The target is a CENP-V/GFA domain-containing protein from Alphaproteobacteria. Its binding site lies mostly on strands, including those at the start of the chain, with loops and a helical stretch alongside.

Target sequence: MLYAGQCHCGKLKASFETQKTPAELGVRTCQCDFCRRVGAVNISDPEGAVVIDAAEADVLRYRFALRTADFLLCRNCGVYIAAVIGEGENIRSTINVAGLRMKAFLNVEEAPMEYGAESTEERIARRFRKWTPTRFTDAAFAASNFGPH

The starting design, a helical minibinder of 65 residues: NEITEERMRYLSEALMESGNSEAFAEFAEILDAYFEAEEIDEEAERQLDRALDDLLEKYPDFASN

This is the structural model for those sequences.
């Protein structure tokens, strides 16, 4: 099934394709300070696909703490839509279905997640294992490196 | 199911390429209504297909020729 959403102003759009139901996937609420402040509700499927449609100029790339991922916000409306890691043909994301307003996932039971005990290497490995294969429609992202370089 | 998924993927890509944020927002709302249906059955699929047809009539630049 394919799901679609966008930031509040519509400049950042995303689709998420998965063969799992929302109940099978579940949603995660990361308990880190950033995710709690923005109210992030994250979903991913390593067997799925995410397409992010946004002009590079409309995207704010935020990195913090260990700088192990890029957090993508809309420069115009400020909505957080996804965290992204990787480069080239190996880009992975977790999408914020609350920010994107993918309603199918808003009534799913939430699992709070604590990752504070992970090493940098463990965090990177977990994200590549669990996050969704992702592409960008804007060719300006083709040379981008997300998260650790 | 596979035909419906292929149609959703095609329209998602076409609407993103168009840059028409209003059409994409309406597309996303149509998908939301479909997934909020009490049962995902043949009637829900027919209603989805009808809503997508109406969307393409409203924004004909994305209609497959």
């Amino acid at each position: 099934m394919l799901y679609a959403g966008q930031c509040h102003c519509g400049k950042l759009k995303a689709s998420f394709e998965t063969q799992k139901t929302p109940a099978e996937l579940g949603v995660r609420t990361c308990q880190c300070d950033f995710c709690r402040r923005v109210g992030a509700v994250n979903i991913s499927d390593p067997e799925g696909a995410v397409v992010i449609d946004a002009a590079e100029a409309d995207v704010l790339r935020y990195r913090f703490a260990l700088r192990t991922a890029d957090f993508l916000l809309c420069r115009n409306c400020g909505v957080y839509i996804a965290a992204v890691i990787g480069e080239g043909e190996n880009i992975r994301s977790t999408i914020n279905v609350a920010g994107l307003r993918m309603k199918a996932f808003l009534n799913v039971e939430e699992a709070p997640m604590e990752y504070g005990a992970e090493s940098t290497e463990e965090r990177i490995a977990r994200r590549f294992r669990k996050w969704t294969p992702t592409r960008f429609t804007d060719a300006a992202f083709a040379a981008s490196n997300f998260g650790p370089h | 199911n596979e035909i419906t998924e292929e149609r959703m993927r095609y329209l998602s890509e076409a609407l993103m390429e168009s840059g028409n944020s209003e059409a994409f927002a309406e597309f996303a709302e149509i998908l939301d209504a479909y997934f909020e249906a009490e049962e995902i059955d043949e009637e829900a699929e027919r209603q989805l297909d009808r809503a997508l047809d109406d969307l393409l009539e409203k924004y004909p630049d994305f209609a497959s020729n």

The binder's first two helices cover target residues from Met1 to Glu17 and also reach Val51, Asp53, Lys103, Ala104 and Arg135. Nothing here comes from measurement: every structure and every effect on binding is a prediction. All replacements are made in the binder, and each mutant is compared with the running best, initially the starting design.

Is binding tighter or looser after Met8Lys, Glu13Lys, Phe27Tyr and Leu31Met together? In helix 1, Met8 grazes target Met1 and Leu2, and Glu13 forms a salt bridge with target Arg135. In helix 2, Phe27 rests on target Leu2 and Ala4, and Leu31 on Leu2 and Tyr3.

Much looser, by prediction, with no reliable placement of the binder. Lys13 on the binder may repel target Arg135, but four simultaneous replacements leave the cause open.

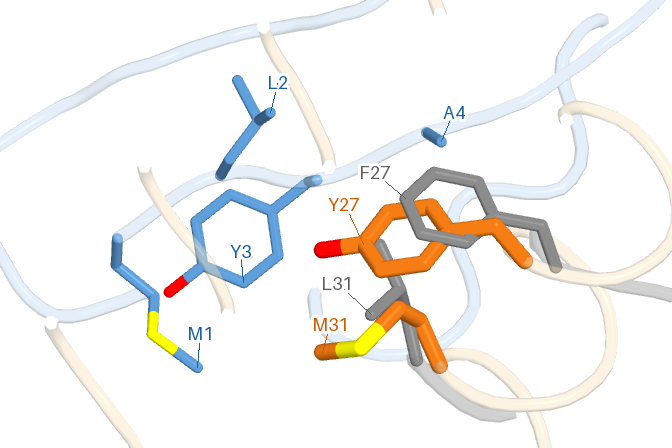
Phe27Tyr and Leu31Met near target Met1 through Ala4, with old side chains gray, new ones orange and target residues blue. Dashes in these pictures mark polar contacts in a single prediction; some don't hold up in repeat predictions, and the text doesn't count them.

Is Phe27Met worth making, given that the ring lies against target Leu2 and Ala4?

Not for binding, where little change is expected, so the starting design stays. The methionine makes no lasting target contact, while binder Phe24 picks up target Gly5 and other contacts shift. The ring at position 27 appears dispensable.

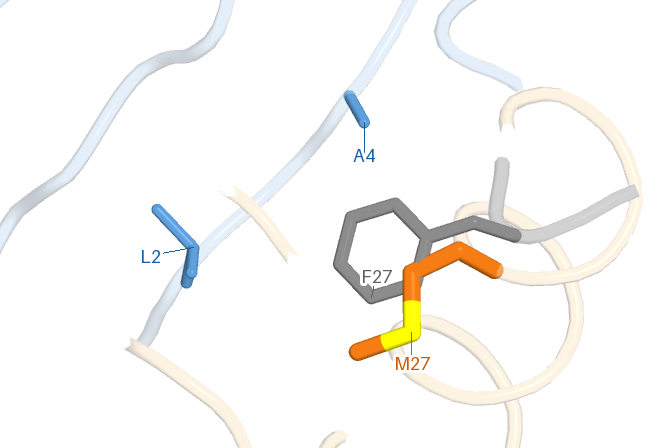
Phe27Met beside target Leu2 and Ala4.

Is Asp32Asn good or bad news for binding? This helix 2 aspartate leans on target Lys103 and hydrogen-bonds to its backbone.

Good news: predicted binding rises, and this mutant becomes the running best. Asn32 keeps those contacts and adds a hydrogen bond to the backbone of target Arg101. An amide can donate hydrogen bonds to backbone carbonyls, as a charged carboxylate cannot, which probably explains the gain.

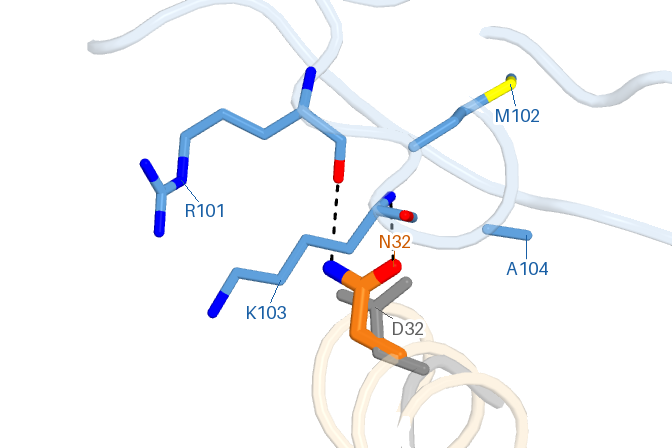
Asp32Asn beside target Arg101, Met102, Lys103 and Ala104.

Would Phe24Leu be a gain or a loss? In the running best, this helix 2 ring sits against target Lys13.

A large predicted loss, and the binder no longer has a well-defined position. A flat ring may cover the hydrocarbon part of the lysine in a way that a smaller, branched leucine cannot.

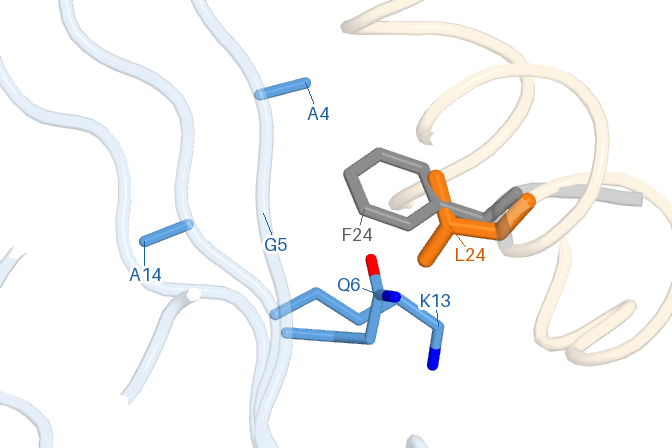
Phe24Leu overlaid on the earlier design's pose, near target Ala4, Lys13 and Ala14.

What do Glu5Leu, Ala25Asn, Ala28Met and Glu36Asp do to affinity? Glu5 in helix 1 touches target Met1. Along helix 2, Ala25 brushes target Gln6, Ala28 meets target Ala4, and Glu36 lies against target Lys103 in a salt bridge.

They lower predicted affinity sharply, and no convincing complex emerges. Methionine may be too bulky where two alanines meet, though this mutant cannot single it out.

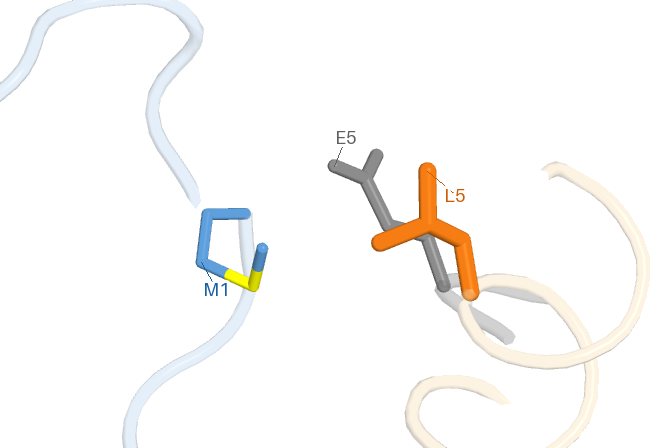
Glu5Leu overlaid on the earlier design's pose, beside target Met1.

If Phe35Asn goes into helix 2, is the complex more or less stable? The phenylalanine contacts target Met1, Tyr3 and Ala104.

More stable in the prediction, so Asn35 joins Asn32 in the running best. It still touches target Met1 and Tyr3 and now hydrogen-bonds to the backbone of Leu2, while binder Glu29 gains a salt bridge with target Lys103. Pairing with an available strand backbone seems to be worth more here than a large hydrophobic surface.

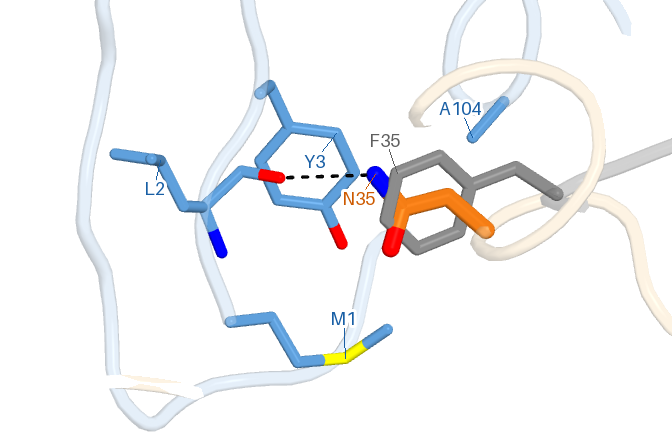
Phe35Asn among target Met1, Leu2, Tyr3 and Ala104.

With Asn35 in place, would Phe24Leu be a gain or a loss? The ring now touches both Ala4 and Lys13 of the target.

A heavy loss is predicted again. The binder sits differently, with Leu24 only skimming target Leu2, which suggests that the ring helps fix the binder's orientation.

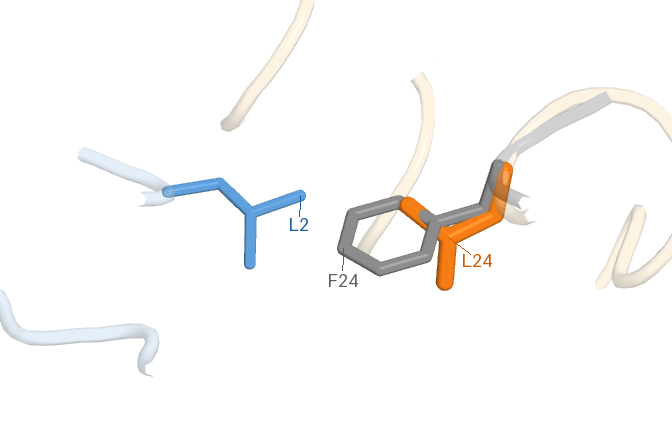
Phe24Leu near target Leu2, with the old binder overlaid on the mutant's pose.

Are Ser21Thr, Asn32Asp, Leu52Phe and Ser64Glu worth making together? Ser21, early in helix 2, hydrogen-bonds to target Lys13 and the Gly10 backbone, and Asn32 to the backbone of target Arg101 and Lys103. Leu52 in helix 3 and Ser64 in a loop have no regular contact with the target.

Probably not; binding is predicted to fall. Thr21 trades the serine's hydrogen bonds for a backbone bond to target Gln6, Asp32 hardly reaches the target, and the other two stay out of contact. Undoing the earlier gain at position 32 is a plausible cause, though it is not isolated here.

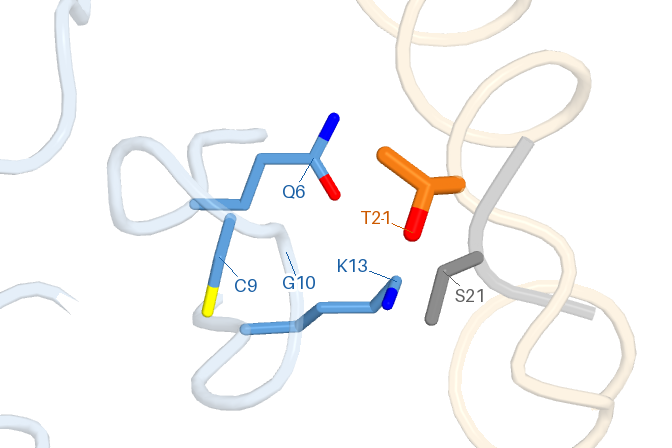
Ser21Thr near target Gln6, Cys9, Gly10 and Lys13.

Is Ser21Thr alone good or bad news, given the serine's hydrogen bonds to target Gly10 and Lys13?

Neutral news for predicted binding, and the serine stays. Threonine keeps the bond to Lys13 and still touches Gly10, though without the backbone hydrogen bond. Either small hydroxyl side chain seems to serve, which strengthens the suspicion about Asn32Asp in the previous mutant.

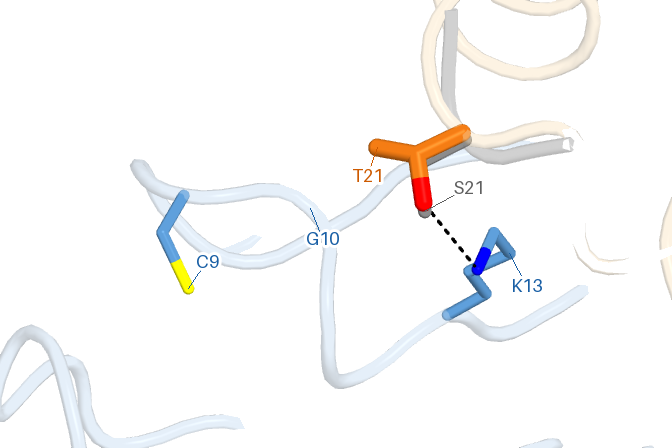
Ser21Thr beside target Cys9, Gly10 and Lys13.

Would Phe24Trp, enlarging the ring that lies on target Ala4 and Lys13, be a gain or a loss?

Neither, as modelled, and it is not carried forward. Tryptophan keeps both contacts and adds hydrogen bonds to target Gln6 and the Gly5 backbone. However, binder Glu13 loses its salt bridge to target Arg135, and binder Met16 loses touch with target Lys13, so the changes may cancel.

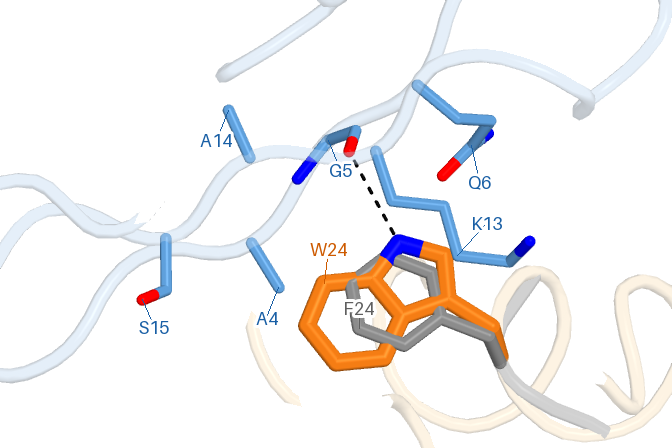
Phe24Trp among target Ala4, Gly5, Gln6 and Lys13.

What does Glu5Met do to affinity? The glutamate hydrogen-bonds to the backbone of target Met1 and sits near the similarly charged target Glu17.

It leaves computed affinity about the same, and the running best stands. Methionine settles against both target residues. Relief from charge repulsion, with the added packing, may just repay the lost hydrogen bond.

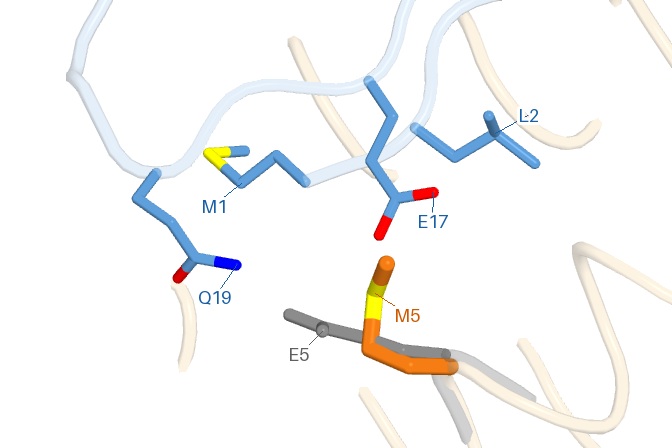
Glu5Met near target Met1, Leu2 and Glu17.

If Phe24Val replaces the ring against target Ala4 and Lys13, is the complex more or less stable?

Far less stable, according to the prediction, which finds no dependable binding arrangement. Valine is short and branched and, like leucine, probably cannot span the surface that an aromatic ring covers.

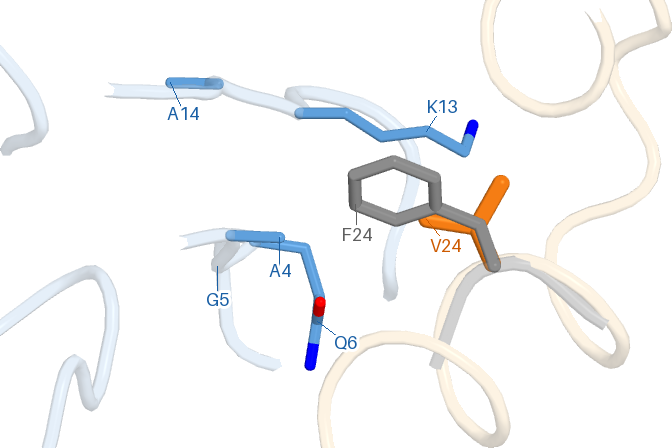
Phe24Val overlaid on the earlier design's pose, near target Ala4, Lys13 and Ala14.

Is binding tighter or looser after Arg9Lys, at a helix 1 position that forms a salt bridge with target Glu17?

Neither, really: predicted binding holds level, and arginine is retained. Lysine preserves the salt bridge and also lies along the glutamate, so either positive side chain appears adequate.

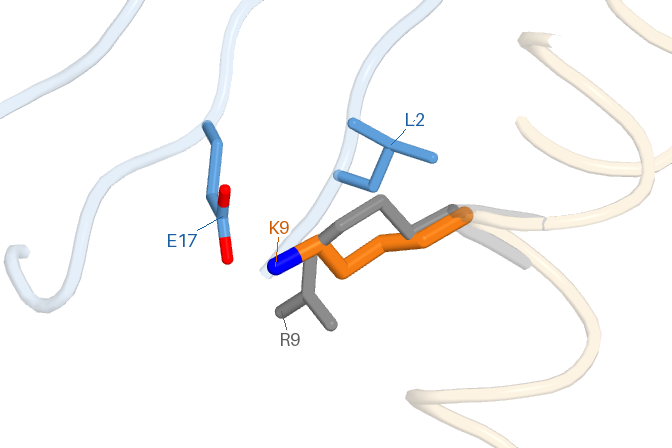
Arg9Lys beside target Leu2 and Glu17.

Is the combination of Glu5Met, Leu15Ile, Phe24Tyr and Ala33Val worth making? Glu5 bonds to the target's Met1 backbone near its Glu17, and Phe24 covers target Ala4 and Lys13. Leu15 in helix 1 and Ala33 in helix 2 make no consistent target contact.

Probably, yes. A gain in binding is predicted, and all four enter the running best. Tyr24 keeps the ring contacts and adds a hydrogen bond to the backbone of target Ala14. Met5 rests on target Met1 and Glu17, while Ile15 and Val33 remain off the interface. Since Glu5Met alone is neutral, the tyrosine hydroxyl is an attractive explanation, but no mutant tests it separately.

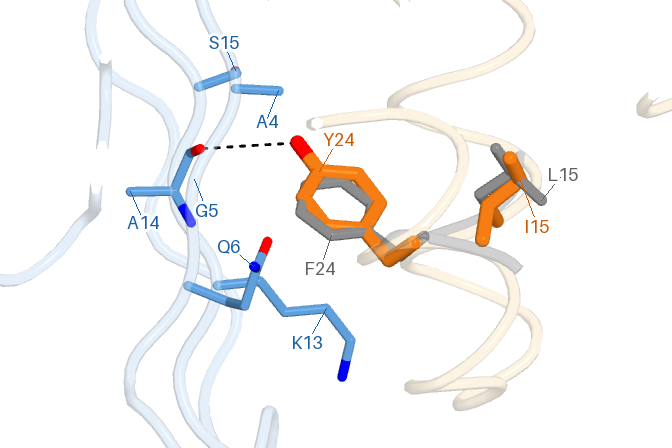
Phe24Tyr and Leu15Ile, with target Ala4, Lys13, Ala14 and Ser15.

Are Glu13Ser, Ser21Thr, Phe27Val and Ala28Met good or bad news? Glu13 pairs with target Arg135, Ser21 bonds to target Gly10 and Lys13, and both Phe27 and Ala28 touch target Ala4.

Bad news: predicted binding suffers greatly, and the binder's placement becomes uncertain. Both mutants containing Ala28Met fare very poorly, which fits crowding at target Ala4. Still, the removed salt bridge or the valine, a poor helix former, could also contribute.

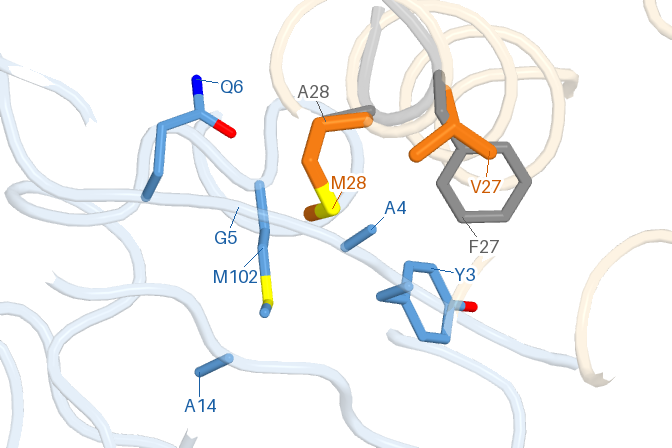
Ala28Met and Phe27Val overlaid on the earlier design's pose, near target Tyr3, Ala4 and Gly5.

Would Met5Tyr, Tyr24Ile, Leu31Val and Asn32Trp add up to a gain or a loss? Met5 touches target Met1 and Glu17; Tyr24 engages target Ala4, Lys13 and Ala14; Leu31 meets target Leu2; and Asn32 bonds to target Arg101 and Lys103.

A large loss is predicted, with the binder repositioned. Tyr5 touches target Met1, Val31 target Leu2 and Ala4, and Trp32 target Ala4 through Gln6 and Arg101. Ile24 only brushes target Ser15, Val51 and Arg135. Removing both the ring at 24 and the amide at 32 probably costs the binder its original fit, though the effects cannot be separated.

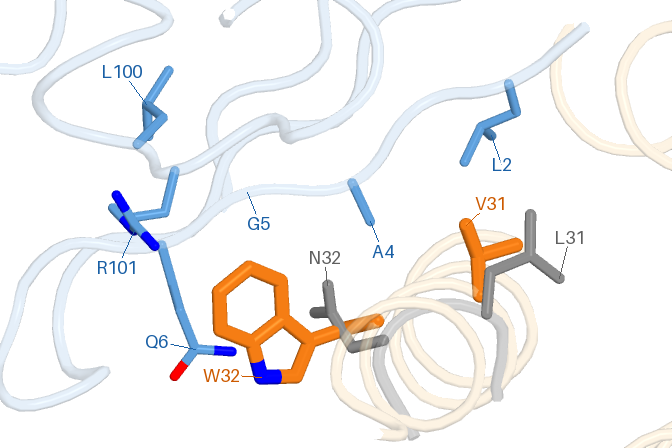
Asn32Trp and Leu31Val near target Leu2, Ala4, Gln6 and Arg101, with the old binder overlaid on the mutant's pose.

What does Met16Gln do to affinity? This helix 1 methionine lies among target Lys13, Ala14, Val51 and Asp53.

It greatly lowers predicted affinity. Glutamine keeps only the Asp53 contact, and binder Ser21 loses its hold on target Gly10. Although similar in length to methionine, the polar side chain seems poorly suited to the nonpolar surfaces in this patch.

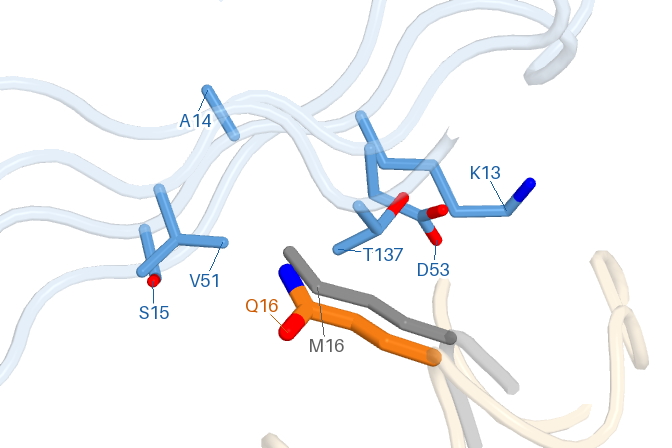
Met16Gln among target Lys13, Ala14, Val51 and Asp53.

If Asn32Val goes in, is the complex more or less stable? The asparagine rests on target Lys103 and bonds to the backbone there and at Arg101.

Less stable, as computed. Valine makes no persistent contact with the target. Its side chain cannot form hydrogen bonds, which supports the idea that the amide is what counts at this position.

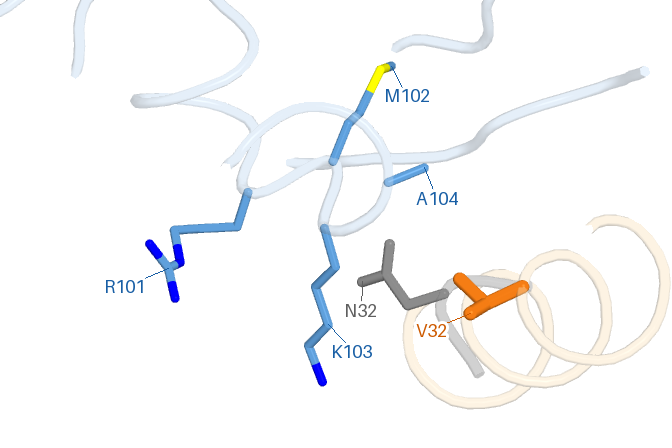
Asn32Val beside target Arg101, Met102, Lys103 and Ala104.

Is binding tighter or looser after Met16Trp, where methionine contacts target Lys13, Ala14, Val51 and Asp53?

Much looser is the prediction, with no trustworthy bound structure from which to read contacts. Being hydrophobic is apparently not enough: the rigid double ring is probably too large for a space that suits a slim, flexible chain.

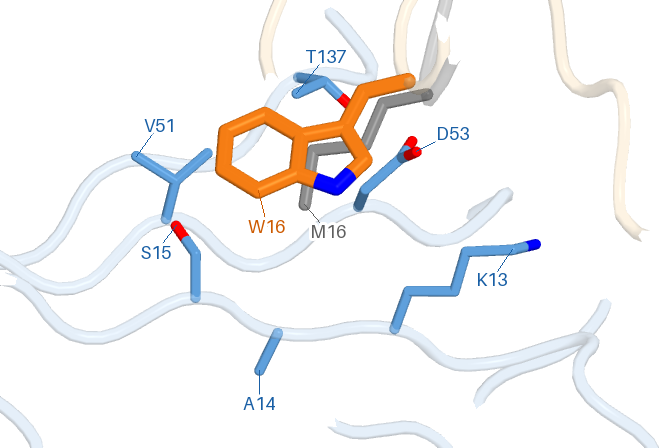
Met16Trp overlaid on the earlier design's pose, among target Lys13, Ala14, Val51 and Asp53.

The best design overall carries Asp32Asn, Phe35Asn and the jointly introduced Glu5Met, Leu15Ile, Phe24Tyr and Ala33Val. It is predicted to bind far better than the starting design, and its interface is modelled with confidence.

Its sequence: NEITMERMRYLSEAIMESGNSEAYAEFAEILNVYNEAEEIDEEAERQLDRALDDLLEKYPDFASN

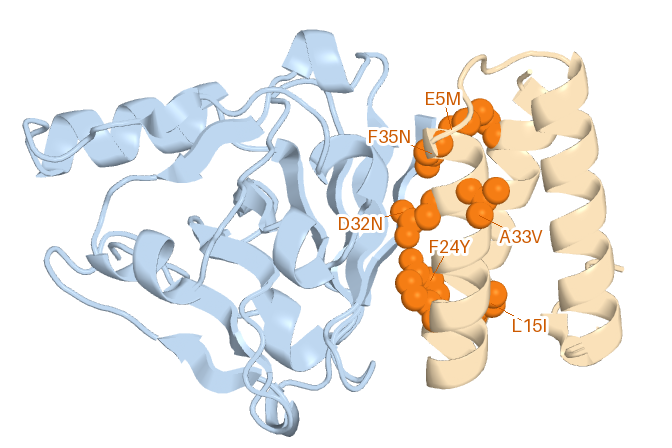
The whole final complex, with the target pale blue, the binder pale orange and side chains that differ from the start as orange spheres.

Against this target, the predictions favor a binder with two closely fitting anchors beside target Lys13. One is a slim, flexible hydrophobic residue, methionine, at position 16, reaching target Ala14 and Val51. The other is an aromatic ring at position 24 over target Ala4. Phenylalanine and tryptophan both serve there, and the best design's tyrosine also bonds to the target's Ala14 backbone. Farther along helix 2, the predictions favor asparagine at 32 and 35, hydrogen-bonding to the target backbone at Arg101 and Lys103 and at Leu2, respectively. Each improves predicted binding as a single replacement.

The surrounding positions look more forgiving. Position 9 accepts arginine or lysine opposite target Glu17, position 21 serine or threonine, position 5 glutamate or methionine, and position 27 phenylalanine or methionine. The best design also keeps Glu13 and Glu29 paired with target Arg135 and Lys103, and a small Ala28 against target Ala4, though none of these is tested alone. The predictions argue against branched aliphatic residues at 24, glutamine or tryptophan at 16, aspartate or valine at 32 and, less certainly, added bulk at 28.